The target is an ATP-binding protein from Gammaproteobacteria: MSQVLKLEIDSQLSNTTLVAMAVRGVCAMTTLSPVEINRLELCLVEIVNNAIEHAYENEAGHPVEVCINLDKTMMNISVSDWGQSIPDDVMQNKTEMVVDPEHPEAWLCSGRGLHIVNKLMDQVTYESNQDKNSFIMKKELRH

The starting binder is a nanobody, numbered sequentially rather than by an antibody scheme: DVQLVESGGGLVQPGGSLRLSCAASESISGFNSLAWYRQGPGEQRELVAVIYNTHPINYADSVKGRFTISRDNAKNMVYLLMSNLRPEDTAVYYCNRIRRDPWGQGTQVTVSS

The predicted pose of the binder on its target:
Amino acid sequence: MSQVLKLEIDSQLSNTTLVAMAVRGVCAMTTLSPVEINRLELCLVEIVNNAIEHAYENEAGHPVEVCINLDKTMMNISVSDWGQSIPDDVMQNKTEMVVDPEHPEAWLCSGRGLHIVNKLMDQVTYESNQDKNSFIMKKELRH
Amino acid sequence: DVQLVESGGGLVQPGGSLRLSCAASESISGFNSLAWYRQGPGEQRELVAVIYNTHPINYADSVKGRFTISRDNAKNMVYLLMSNLRPEDTAVYYCNRIRRDPWGQGTQVTVSS
């Protein structure tokens, strides 16, 4: 059985917590441990903030879309924006990149945020096509 | 690269109307979003309106109900119909994708008696 939830928030940093709490609710339906859920929330916050701070330069009025696809074995989470893309040379280090959510120009991933994502997710990819940018994260679920 | 050229600005009295045009050098049908921005004297550039293929049109609060953004993909045009203009709408208006460099020259709108 595959379940899909799509959420959209406005590009304001104050809305990041709203999305994070919604995603925690979905995680409660899975076999993820409380520790895994907390870590996933941190990953989501970092990625959503990246969309707002980097892609939109903190300009309000734009959509940030979070899509969760959940089945028996996998959780897929995508975070999409329609702003500036991350440069290819920066994205070459997406598994080893430094992400700094406290940095004024959070277009660079901090080492803590993206490093945590790499430790918690089985796969992280970044796609940019036709004005849409997406971080796609996959987490394998245990029985 | 897509070039976006703004036109249609001018001097108008308070309460008046103007229609801004934005001509693209290439097809815009593949762009999900197109926007109008404005910059007043000594101010930062601000979002006025954005039209999406897949999301509702969004307007800055200061222009809701007065401005209408539209696009004509066949003509590669984006429009901003401005009505009930106020002195605070005085600015250079820019057409762009969402915050993409480079910016065009813009078109000056001046609302004054």

All structures here are predictions, and every binding outcome is computed from them, not measured.

The first design gives the nanobody alanine in place of Gly30, aspartate in place of Asn58 and alanine in place of Ile98. It ranks worse than the starting sequence, which remains the parent, the best design so far. Ile98, in CDR3, rests against the target's Tyr56, His62, Trp82 and Gly83. Asn58 hydrogen-bonds to the backbone of target Gly61, and Gly30 only grazes target Gln130. The variant cannot be placed reliably. Lost packing at 98 is a plausible cause, but the replacements cannot be separated.

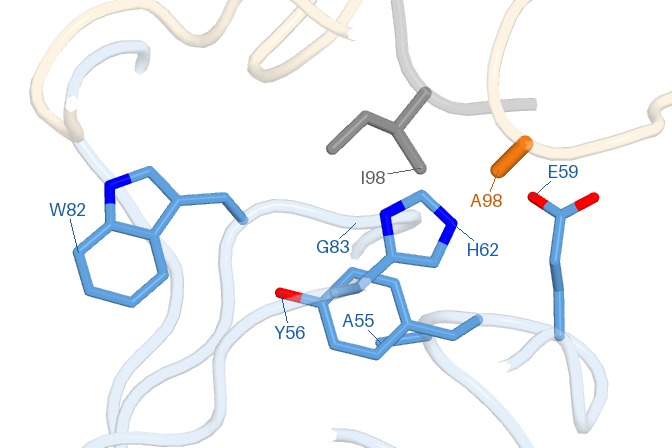
Alanine in place of Ile98 near target Tyr56, His62 and Trp82, with the old side chain gray, the new one orange and target residues blue. In every panel, a dashed line is a polar contact in that particular model; the text counts only contacts that most of the models share.

With tyrosine in place of Arg99, computed binding goes down. This CDR3 arginine lies along the target's Glu57 and Glu59 and forms salt bridges with them. The tyrosine's position is uncertain, but a rigid, neutral ring may suit this acidic loop less well than a flexible chain.

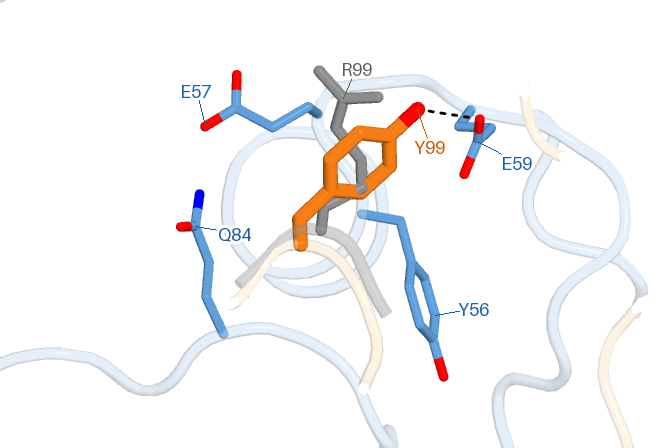
Tyrosine in place of Arg99, beside target Glu57 and Glu59.

Asparagine in place of Tyr52, together with serine in place of Arg100, is disfavored by the calculation. In the parent, Tyr52 of CDR2 hydrogen-bonds to target His62 and leans on target Pro63. Arg100 bonds to the backbone of target Gly83 and pairs with target Asp131. No dependable complex emerges, and either shorter side chain might fail to reach its partners.

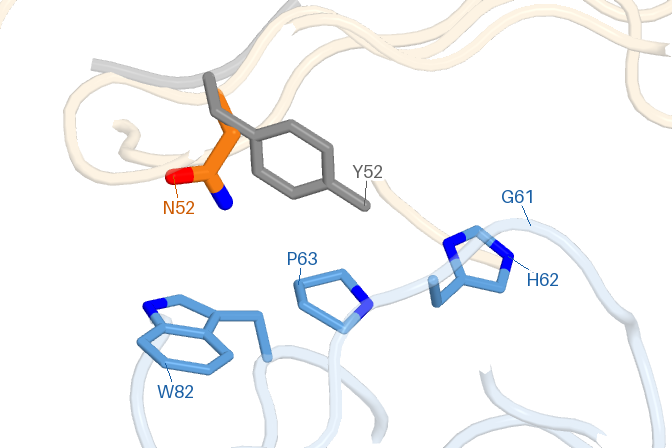
Asparagine in place of Tyr52, near target His62 and Pro63.

Phenylalanine in place of Tyr52 is expected to reduce affinity. It keeps the ring and removes only the hydroxyl. Although the new contacts are unresolved, this suggests that the hydrogen bond to target His62 matters and that a ring alone is not enough.

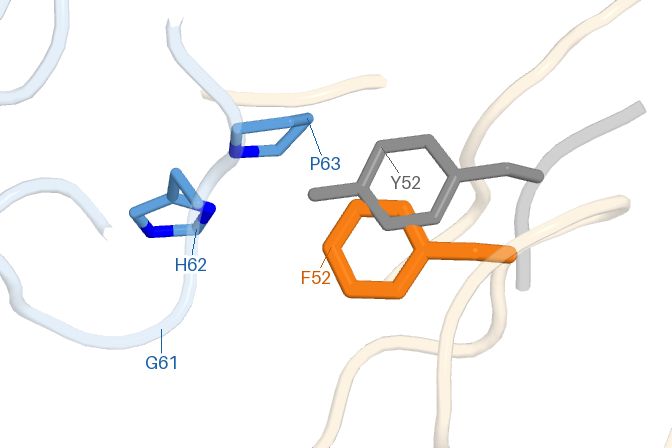
Phenylalanine in place of Tyr52, with target Gly61, His62 and Pro63.

With lysine in place of His55, computed binding goes up sharply. The CDR2 histidine hydrogen-bonds to Glu8 on a target strand. Lysine forms salt bridges with target Glu8 and Glu65 and preserves the packing against target Pro63 and Trp82. A hydrocarbon stem with a charged tip appears well suited to a nonpolar patch bordered by acids.

Other contacts shift too. The binder's Asn32 trades a backbone hydrogen bond with target Asp131 for a bond to target Asn133, and Ser33 bonds to the backbone of target Trp82. Val50 takes over from Leu47 against target His62, while Asn58 loses its packing against target Gly61. This design becomes the parent.

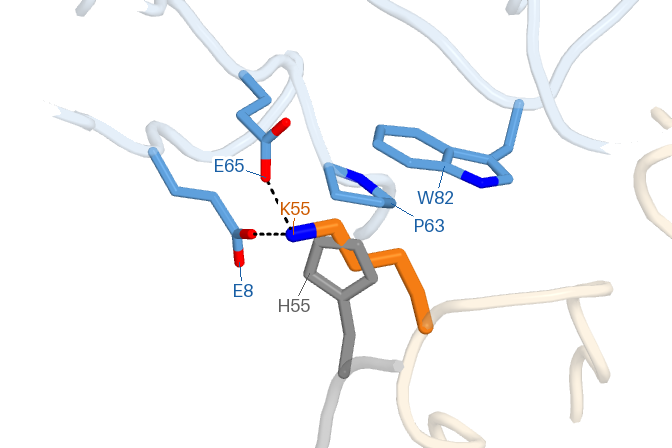
Lysine in place of His55, among target Glu8, Pro63, Glu65 and Trp82.

A design with glutamate in place of Lys55 and valine in place of Arg100 ranks far worse. In this parent, Arg100 simply rests against target Gln84, whereas Lys55 pairs with target Glu8 and Glu65. The variant has no reliable binding mode. Repulsion between carboxylates is a likely reason, though valine may contribute.

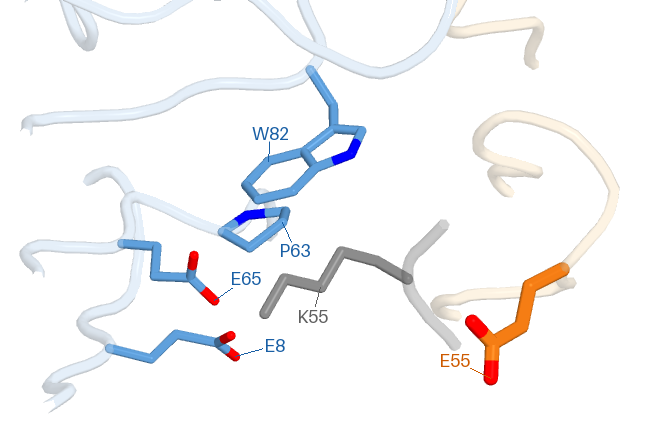
Glutamate in place of Lys55, overlaid on the parent's pose near target Glu8 and Glu65.

Glutamine in place of Thr54, with glutamate in place of Lys55, is strongly disfavored. Thr54 hydrogen-bonds to the target's Trp82 and Asp131, an arrangement that a longer side chain could upset. The prediction leaves the new contacts unsettled. The charge reversal shared with the previous design is the natural suspect, but neither design tests it alone.

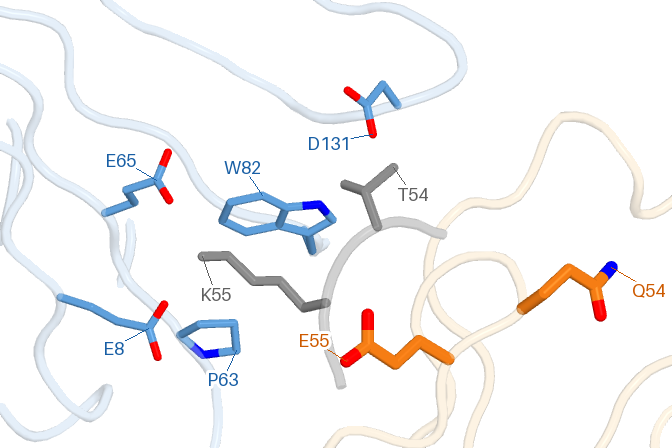
Glutamine in place of Thr54 and glutamate in place of Lys55, overlaid on the parent's pose with target Glu8, Glu65, Trp82 and Asp131.

The next design has methionine in place of Asn32, isoleucine in place of Ser33 and serine in place of Tyr52, and computed binding falls steeply. In CDR1, Asn32 hydrogen-bonds to target Asn133 and the backbone of target Gly83, and Ser33 to the backbone of target Trp82. Tyr52 now bonds to the target's Gly61 and His62 and covers its Pro63 and Trp82. No clear pose is found, perhaps because polar side chains and aromatic packing are removed together.

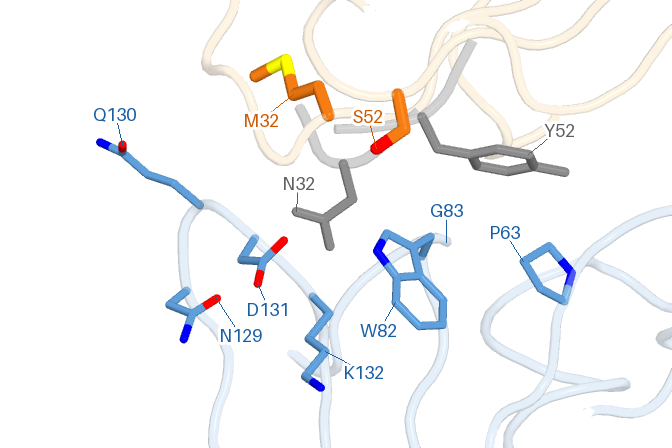
Methionine in place of Asn32 and serine in place of Tyr52, overlaid on the parent's pose with target Pro63, Trp82 and Gly83.

Tyrosine in place of Arg99, combined with threonine in place of Arg100, is expected to reduce affinity greatly. Arg99 supplies a salt bridge to target Glu59, and Arg100 touches target Gln84. The variant's placement is uncertain. The result agrees with that of tyrosine alone at 99, although the threonine's share is unknown.

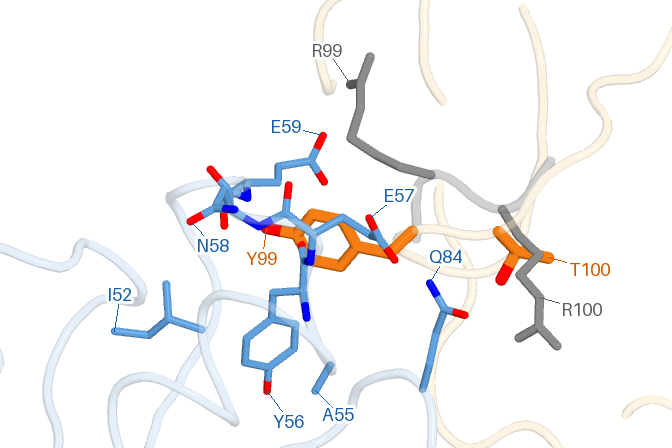
Tyrosine in place of Arg99 and threonine in place of Arg100, overlaid on the parent's pose with target Glu57, Glu59 and Gln84.

With lysine in place of Asn32, alanine in place of Ser33 and threonine in place of Asn58, the design ranks better. Lys32 stretches along the target's Trp82, Asp131, Lys132 and Asn133, exchanging the asparagine's hydrogen bonds for new ones to target Ser128 and the backbone of target Asn129. Ala33 and Thr58 lose their predecessors' bonds and merely brush target Trp82 and Gly61, respectively. The contacts point toward the lysine's reach, but the gain belongs to the set, and all three replacements pass into the new parent.

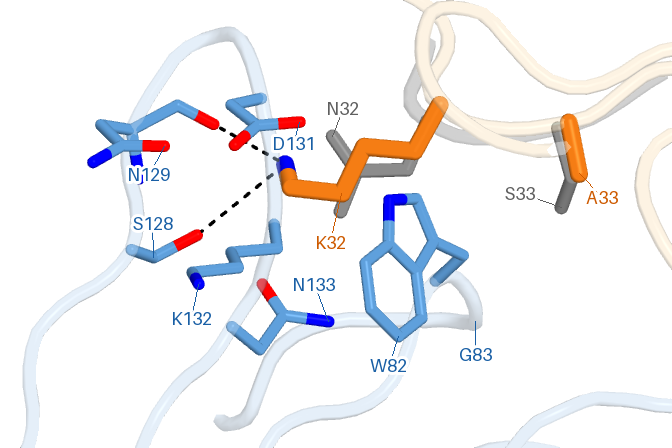
Lysine in place of Asn32 and alanine in place of Ser33, with target Trp82, Ser128, Asn129 and Asn133.

Leucine in place of Lys32, leucine in place of Ala33 and histidine in place of Asn53 send computed binding far down. A leucine side chain cannot make the lysine's hydrogen bonds, and extra bulk at 33 may crowd target Trp82. Histidine may also disturb the bond from Asn53 to the backbone of target Gln130. Without a trustworthy model of the complex, all these explanations remain open.

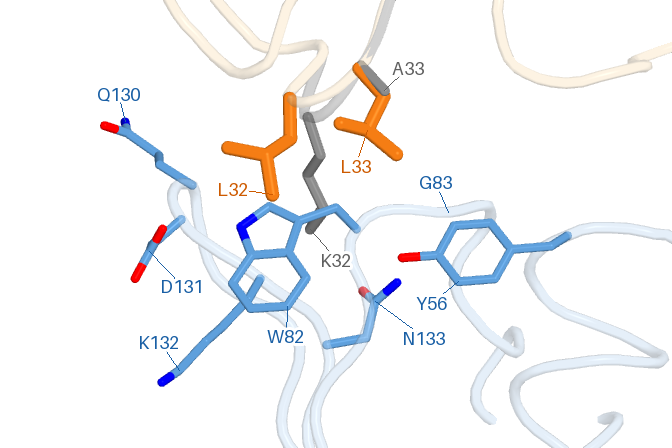
Leucines in place of Lys32 and Ala33, overlaid on the parent's pose with target Trp82, Lys132 and Asn133.

Arginine in place of Tyr52, alongside methionine in place of Thr54, ranks much worse. Both parent residues meet target Trp82, the tyrosine through packing and the threonine through a hydrogen bond. The new side chains cannot be located with confidence, and such long, flexible groups may be poor substitutes for that close fit.

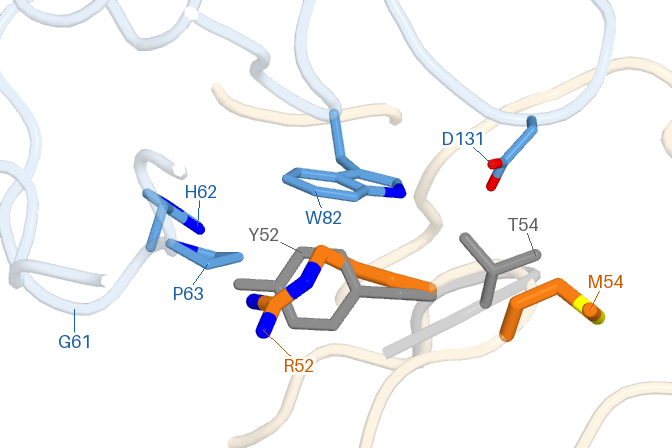
Arginine in place of Tyr52 and methionine in place of Thr54, overlaid on the parent's pose with target His62, Trp82 and Asp131.

A design carrying isoleucine in place of Val50, methionine in place of Tyr52 and serine in place of Thr54 is heavily disfavored. Val50 and Tyr52 both engage target His62, and Thr54 sits against target Asp131. The variant's contacts are undetermined. Because the replacements at 50 and 54 are conservative, suspicion falls on the lost tyrosine, in keeping with the phenylalanine result.

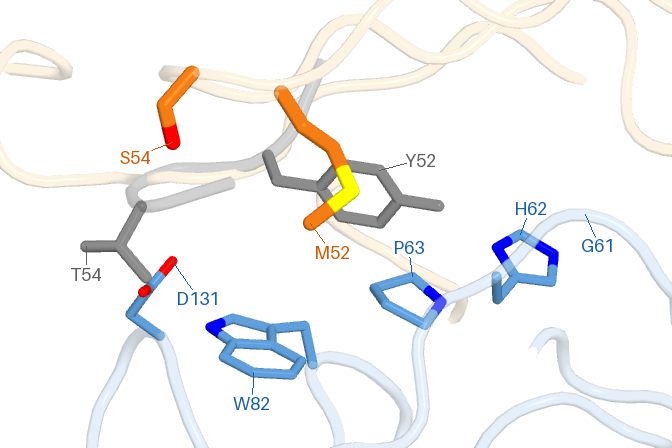
Methionine in place of Tyr52 and serine in place of Thr54, near target His62, Trp82 and Asp131.

Histidine in place of Lys55, with proline in place of Ile57, is expected to enhance affinity. The restored histidine gives up the salt bridges, hydrogen-bonds to target Glu8 and nestles against the target's Glu8, Pro63 and Trp82. Neither residue at 57 makes lasting contact with the target. Thr58 gains a bond to the backbone of target Gly61 as Tyr52 loses its own, and Lys32 shifts some packing from target Asp131 to target Gly83.

These contacts do not readily explain the gain, since lysine earlier outranked histidine. Proline may stiffen CDR2 in a helpful shape, but it is not tested alone. Both replacements are carried into the parent.

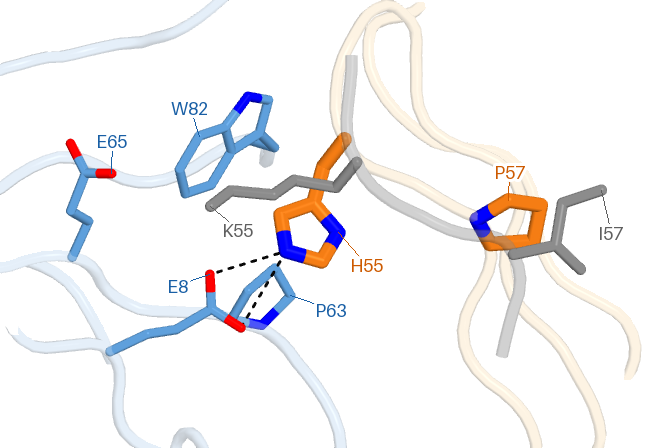
Histidine in place of Lys55 and proline in place of Ile57, with target Glu8, Pro63, Glu65 and Trp82.

Threonine in place of Val50 and leucines in place of Ile98 and Arg99 leave computed binding about the same. Thr50 still meets target His62, while Leu98 keeps target Tyr56 but loses that histidine. Leu99 lies along target Glu57 and Glu59 without a salt bridge, and Arg100 gains a bond to the backbone of target His54. Packing may therefore matter more than charge at 99, unless the other changes compensate. The parent is retained.

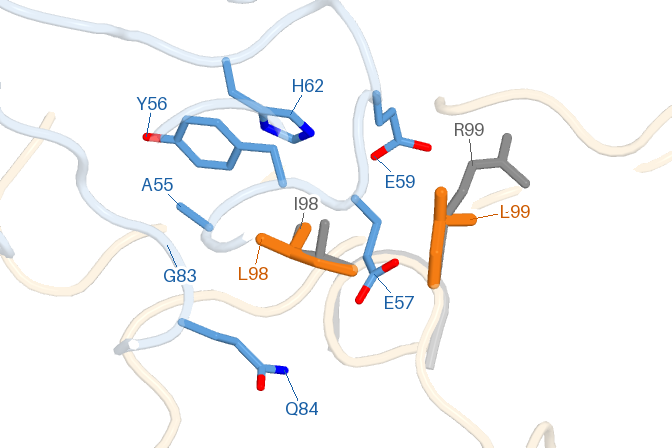
Leucines in place of Ile98 and Arg99, near target Tyr56, Glu57, Glu59 and His62.

With isoleucine in place of Phe31, the ranking is essentially unchanged. Neither side chain at this CDR1 position engages the target steadily, which probably explains the tolerance. Lys32 regains contact with target Asp131 to no evident benefit, and the replacement is not kept.

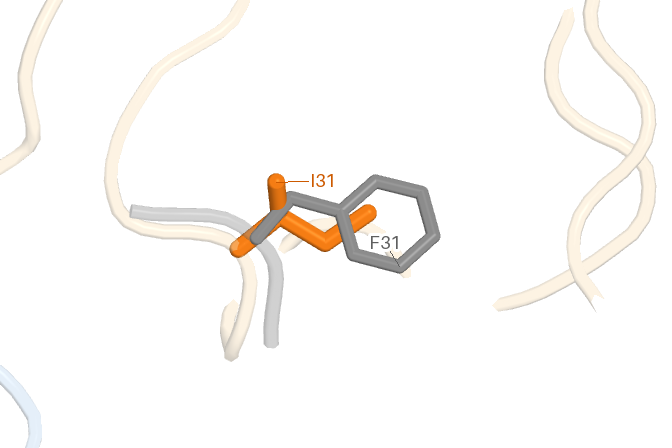
Isoleucine in place of Phe31, with no target residue near enough to be drawn.

Tyrosine in place of Lys32 lowers computed binding markedly. The lysine runs past the target's Trp82, Gly83, Lys132 and Asn133 to bond with the backbone of target Asn129. No convincing pose is obtained for tyrosine. Since asparagine and lysine are both accommodated, the site seems to prefer a slimmer polar side chain to a broad ring.

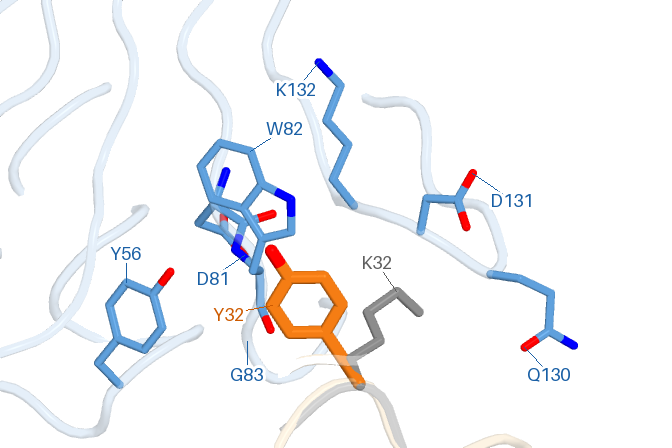
Tyrosine in place of Lys32, overlaid on the parent's pose with target Trp82, Gly83 and Lys132.

The best design overall is thus the standing parent, which ranks far better than the start and has a confidently predicted interface. It carries lysine in place of Asn32, alanine in place of Ser33, proline in place of Ile57 and threonine in place of Asn58, with position 55 back at histidine.

Its sequence is: DVQLVESGGGLVQPGGSLRLSCAASESISGFKALAWYRQGPGEQRELVAVIYNTHPPTYADSVKGRFTISRDNAKNMVYLLMSNLRPEDTAVYYCNRIRRDPWGQGTQVTVSS

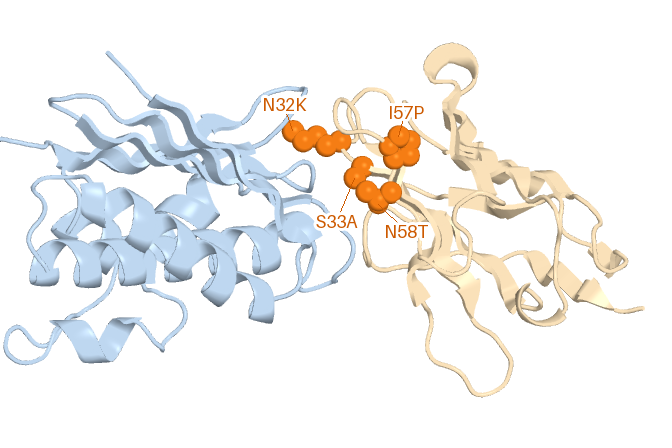
The whole final complex, with the target pale blue, the binder pale orange and side chains that differ from the start as orange spheres.

Against this target, the predictions favor a binder that covers the surface formed by target Tyr56, His62, Pro63 and Trp82 and offers polar partners around it. In CDR2 they favor Tyr52 with its hydroxyl, Asn53 and Thr54 as compact hydrogen-bonding residues, and histidine or lysine at 55 facing target Glu8, the best combination being His55 with Pro57. In CDR1 they favor the long, polar-tipped Lys32, which arrives with Ala33 and with Thr58 in CDR2. CDR3 contributes an aliphatic side chain at 98 against target Tyr56 and arginine at 99 along the acidic loop, where leucine is also tolerated in one combination. Framework Tyr37 and Leu47 complete the contact with target Glu59.

The calculation disfavors tyrosine at 32 or 99 and every design that removes Tyr52. On the evidence of combined replacements only, it also disfavors glutamate at 55 and larger nonpolar residues at 32 and 33.